# A nanobody against a RimJ/RimL family N-acetyltransferase

The starting design was a 124-residue nanobody directed at a RimJ/RimL family protein N-acetyltransferase from *Motilibacter peucedani*.

Target sequence: MGPVPAIPPTTLRTDRLLLRAFTSDDEDAVLAACEDAEIQRWTTVPSPYRRAHARAFVRELVPSWWAEGSAAVFAVERRGELAACVGLHRRRPDPAVAEIGFWCAPGHRGRGVVTEAVAEVAAWGFDQLGLARLEWYAEVGNLASRRVADKLGFAPEGVARGLIAHRGVRVDVWCAALLAGELVRPGPPSD

Starting nanobody: DVQLVESGGGLVQPGGSLRLSCAYSGSTDGIMALDWYRQAPGKERELVAGINLLARYFADSTNYADSVKGRFTISRDSAKNTVYLQMNSLKPEDTAVYYCNAVRWRSGKVYNYWGQGTQVTVSS

Residues are numbered sequentially along each chain, not by an antibody scheme. All structures and outcomes here were computed from models of the complex, not measured.

The nanobody's CDR2 lay across the target's strands, with Y57 against target C85 and G101 to W103, and F58 against target T43, V45, F57 and W103. In CDR1, M32 met target Y137 and L163, and D35 formed a salt bridge with target R170. W105 of CDR3 rested on the target's G158 to A160. Each candidate was made from, and compared with, the incumbent, the best design up to that point.

## G30Y, I31R and Y57V

With G30Y and I31R in CDR1 and Y57V in CDR2, the candidate ranked worse. R31 formed a salt bridge with target E135 but approached the like charges of target R91 and R133. V57 lacked tyrosine's hydrogen bonds and much of its packing, while Y30 only grazed the surface.

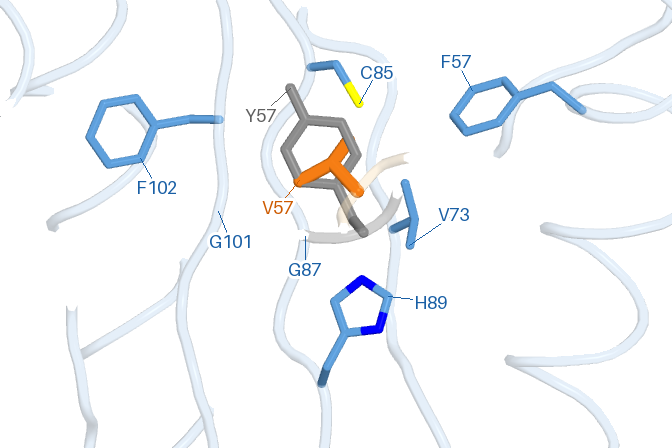
Y57V near target C85, H89 and G101, with the old side chain gray, the new one orange and target residues blue. Only one of the repeated predictions is pictured each time, with dashes for its possible hydrogen bonds; some don't hold up in repeat predictions, and the text doesn't count them.

## D29N, I31V and Y57N

D29N and I31V in CDR1, together with Y57N, left the ranking about level. Both new CDR1 residues were peripheral, and N57 found no consistent partner. The contacts did not explain why losing tyrosine's interactions cost so little.

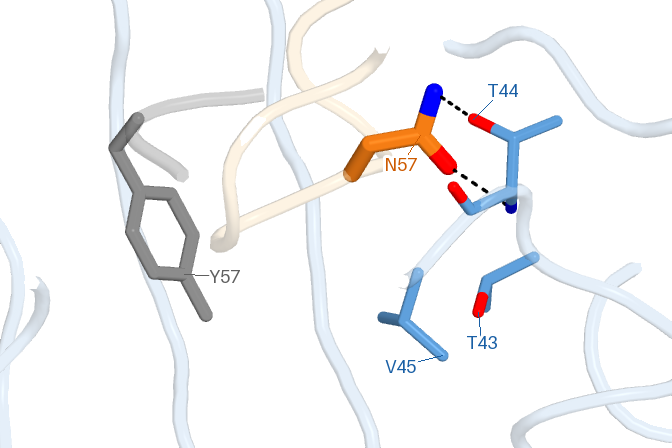
Y57N near target T43, T44 and V45, with the old binder laid onto the new pose.

## L54I and A55P

The CDR2 pair L54I and A55P was predicted to be harmful. I54 traded target I164 for L163. Proline, which has no amide hydrogen to donate, lost position 55's backbone hydrogen bond to target E99, a plausible cost.

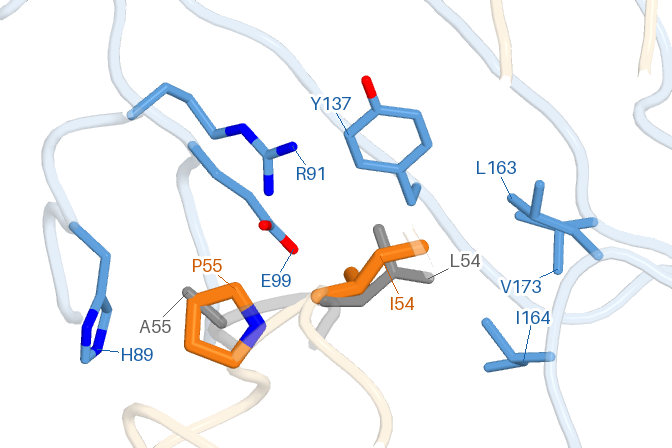
L54I and A55P near target H89, E99 and Y137.

## G30Y and L54F

Combining G30Y with L54F made little predicted difference. Y30 hydrogen-bonded to target E135, and F54 reached target V173 while leaving E99. Contacts lost by the nanobody's M32 and Y57 may have offset the gains.

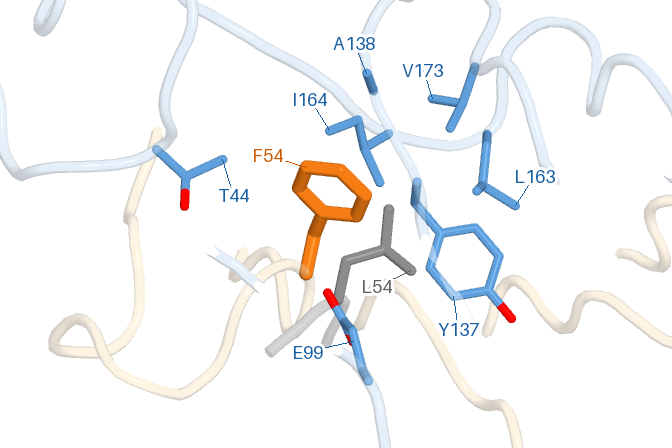
L54F near target Y137, I164 and V173.

## Y57K and V110I

With Y57K and the CDR3 mutation V110I, the candidate ranked far worse. K57 retained the backbone bond to target H89 but left F57, V73 and W103, a nonpolar patch probably ill suited to a charge. I110 merely added contact with target R161.

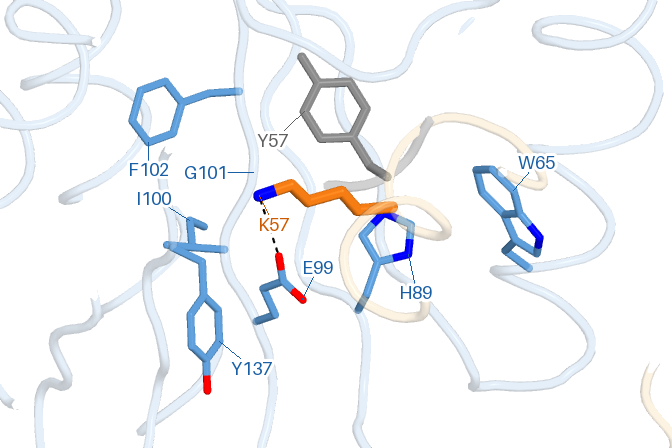
Y57K near target H89, G101 and F102.

## G30W and A55P

When G30W accompanied A55P, the modelled interface deteriorated. W30 settled against target R91, V97 and E135, but P55 again lacked the bond to target E99. The repetition cast suspicion on this proline without isolating it.

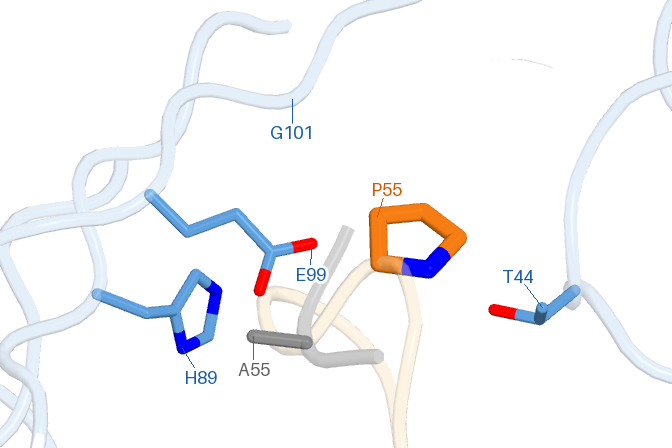
A55P near target H89 and E99.

## R56K, F58P and V110Y

R56K and F58P in CDR2, with V110Y, were predicted to destabilize the complex severely. The model could not place the nanobody reliably, so new contacts were unreadable. Removing the well-packed F58 ring was one possible cause.

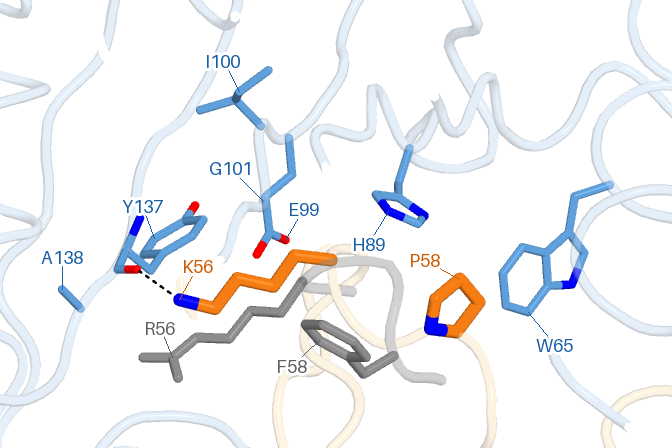
R56K and F58P with target W65, H89 and E99.

## A55S and A59Y

The CDR2 mutations A55S and A59Y were predicted to be harmless but brought no advance. S55 made backbone bonds to target E99 and H89, and Y59 exchanged target W65 for V45, P46 and L61. Meanwhile, the nanobody's Y57 lost part of its hold.

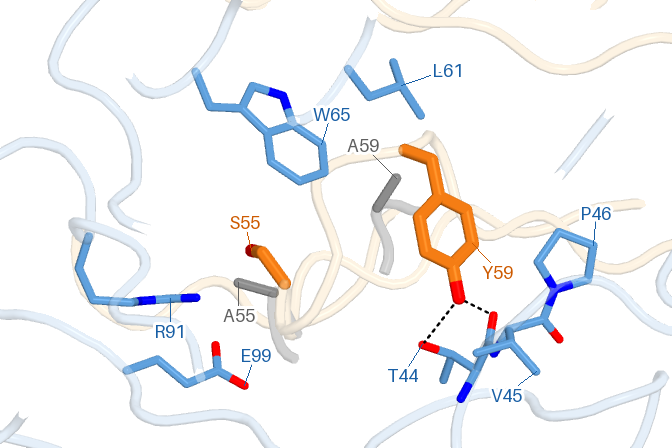
A59Y and A55S near target V45, L61 and E99.

## M32K and V103K

M32K in CDR1 and V103K in CDR3 ranked better and were carried forward. K32 added a salt bridge to target E135 and a hydrogen bond to Y137, and both lysines packed on target L163. Lysine's hydrocarbon stem can preserve packing while its tip finds polar partners. This apparently outweighed the nearby positive charges of target R91 and R170.

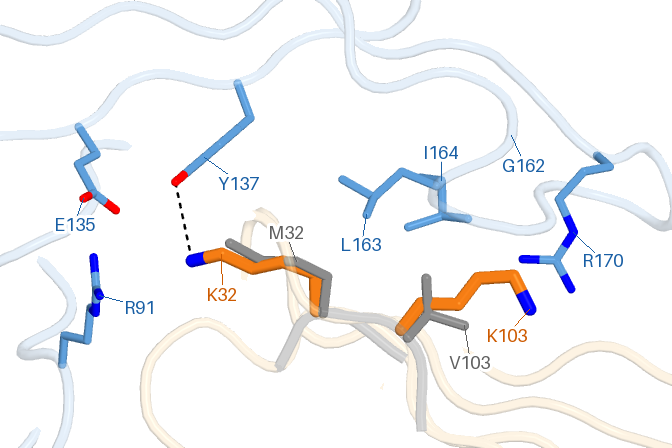
M32K and V103K near target E135, Y137, L163 and R170.

## A33Y, Y57G and F58Y

A33Y in CDR1, with Y57G and F58Y, was predicted to bind worse than the new incumbent. Y33 reached target I164 and A165, and Y58 hydrogen-bonded to target Y49 but left W103. Glycine could only skim the surface that Y57 had covered.

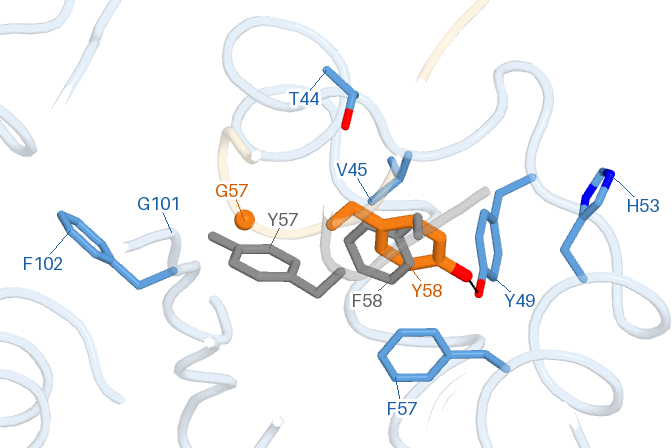
F58Y and Y57G near target Y49, F57 and G101.

## L53F and L54P

The ranking fell with L53F and L54P in CDR2. Position 53 had no lasting contact before or after, whereas P54 surrendered leucine's packing on target Y137 and I164. That loss, or a constrained backbone, may have been responsible.

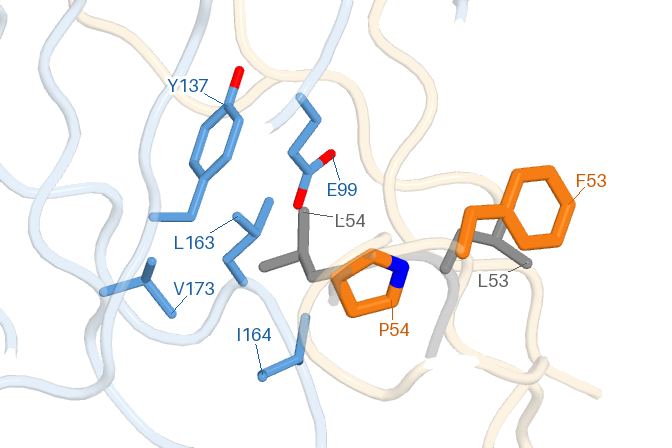
L54P and L53F near target Y137 and I164.

## R56A and Y57P

R56A with Y57P improved the modelled interface, and this candidate became the incumbent. A56 lost arginine's backbone bond to target H89, while the compact P57 fitted against target V73, C85, G101 and F102. The nanobody's F58 gained target T43. Proline may have favored a suitable loop shape, although its effect could not be separated from that of R56A.

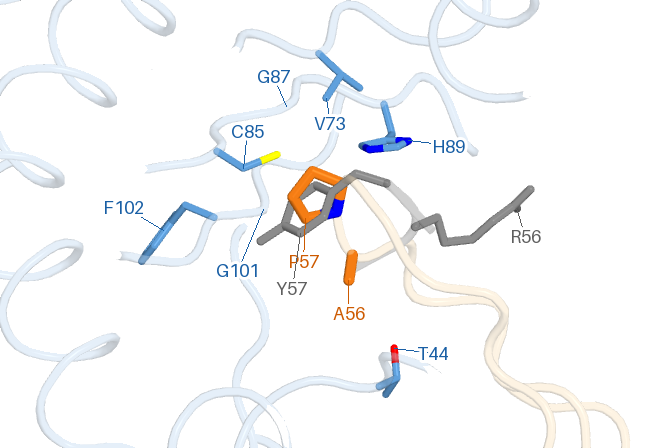
Y57P and R56A near target C85, H89 and G101.

## D29Q, G30D and G108R

D29Q and G30D in CDR1, with G108R in CDR3, ranked better and were retained. Q29 gave up a salt bridge to target R92 but packed on P93 and D94, hydrogen-bonding to the latter's backbone. R108 likewise packed on target E157 and bonded to its backbone. D30 had no regular partner, suggesting that the longer side chains mattered more.

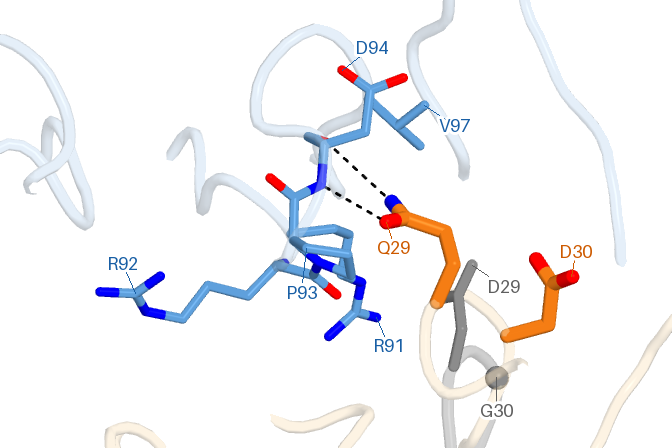
D29Q and G30D near target R92, P93 and D94.

## P57L and K103R

P57L and K103R were predicted to weaken binding. L57 matched proline's packing partners but lost the backbone bond to target H89. R103 bonded to the backbone of target G162 yet remained near R170. Elsewhere, K32's salt bridge to target E135 disappeared, as did Q29's hold on target D94.

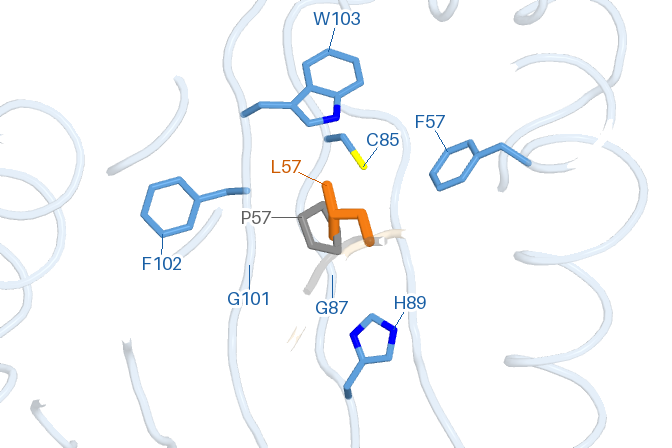
P57L near target C85, H89 and W103.

## K32W, F58V and R108Y

The modelled interface deteriorated sharply with K32W, F58V and R108Y. W32 and Y108 still packed, but lost the polar bonds to target E135, Y137 and E157. The smaller V58 no longer reached target C34, F57 or W103. Any of these losses could have contributed.

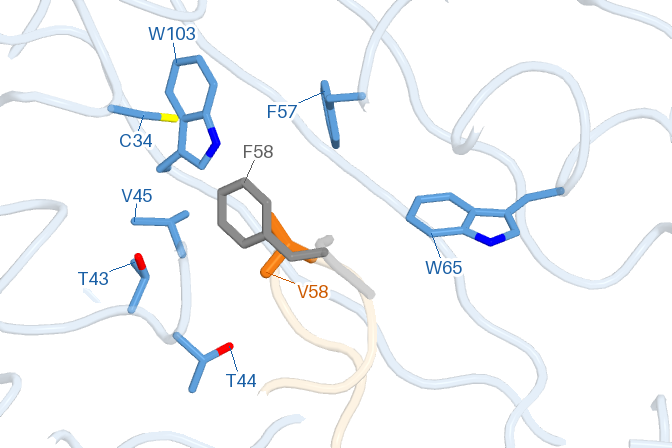
F58V near target V45, F57 and W103.

## Q29D, K103A and V110T

Q29D, K103A and V110T together ranked worse. D29 lost target D94, and A103 and T110 made only glancing contact with target L163. Moving position 103's charge away from target R170 evidently did not compensate for the combined changes.

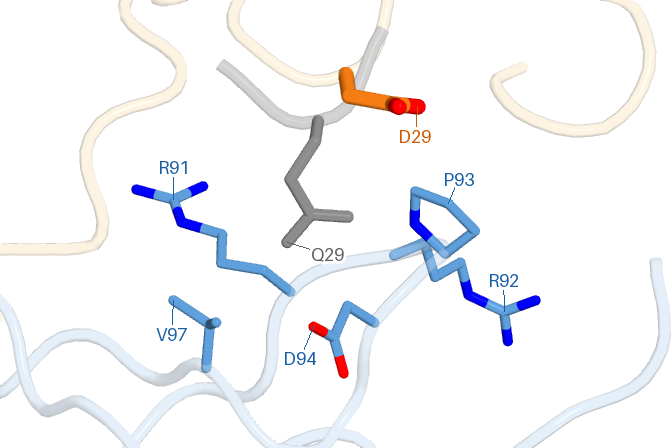
Q29D near target P93 and D94.

## Q29K, A56S and A59L

The candidate carrying Q29K, A56S and A59L was predicted to bind worse. K29 left target P93 and D94 for a backbone bond to R91. Although larger than alanine, S56 and L59 packed less against target H89 and W65, respectively, and the nanobody's P57 lost its bond to H89.

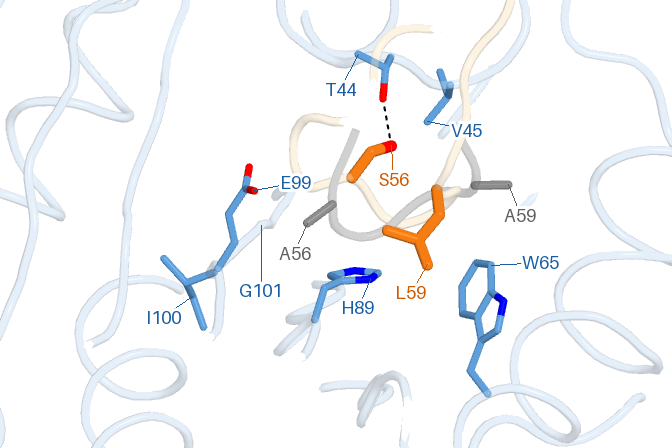
A56S and A59L near target W65, H89 and E99.

## D35N, L53S and P57L

D35N in CDR1, with L53S and P57L, lowered the ranking. Neutral N35 reduced the salt bridge with target R170 to a hydrogen bond. S53 lost a backbone bond to target R91, and L57 again lacked the one to H89.

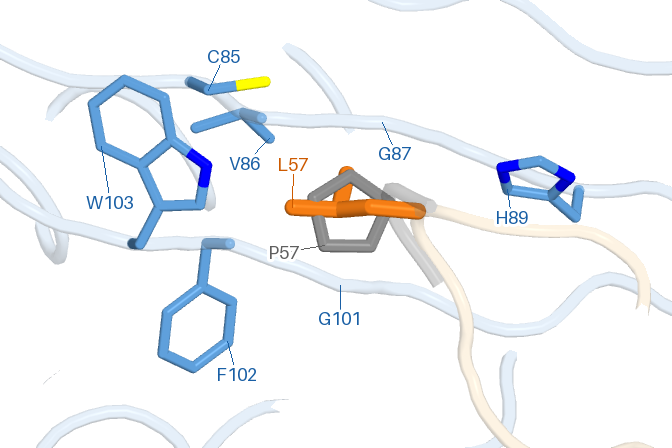
P57L near target C85, H89 and G101.

## The best design

The best design combined D29Q, G30D, M32K, R56A, Y57P, V103K and G108R. It ranked far better than the start, with a confidently predicted interface.

Final nanobody: DVQLVESGGGLVQPGGSLRLSCAYSGSTQDIKALDWYRQAPGKERELVAGINLLAAPFADSTNYADSVKGRFTISRDSAKNTVYLQMNSLKPEDTAVYYCNAKRWRSRKVYNYWGQGTQVTVSS

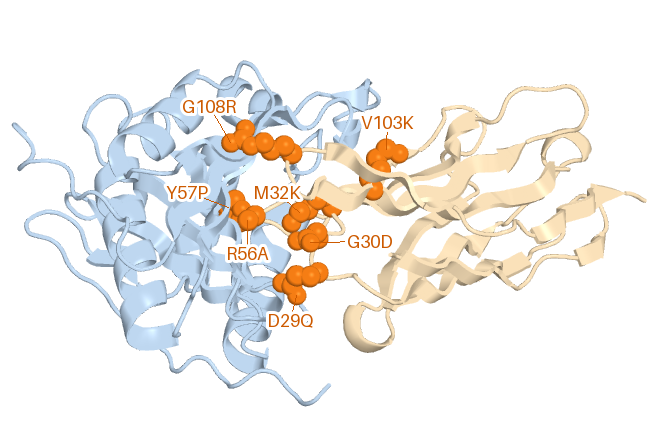
The final complex, with the target pale blue, the binder pale orange and side chains that differ from the start as orange spheres.

## What the predictions favor

The predictions favored a CDR2 fitted closely to the target's strands: leucine at 54 against target Y137, alanine at 56, proline at 57 against target C85 and G101 to W103, and an aromatic ring at 58 reaching target V45, F57 and W103.

Around this core, they favored long polar side chains that both pack and bond: Q29 at target D94, K32 at target E135 and Y137, and R108 at target E157. The nanobody's K103 and V110 covered target L163, and D35 supplied an acid for target R170. W105 and the framework's N63 also contacted the target but were never varied.

The changes to avoid were proline at 54, 55 or 58, lysine or leucine at 57, a small residue at 58, and loss of the charged partners for target E135 and R170. Because every candidate carried several mutations, these remain inferences from combinations.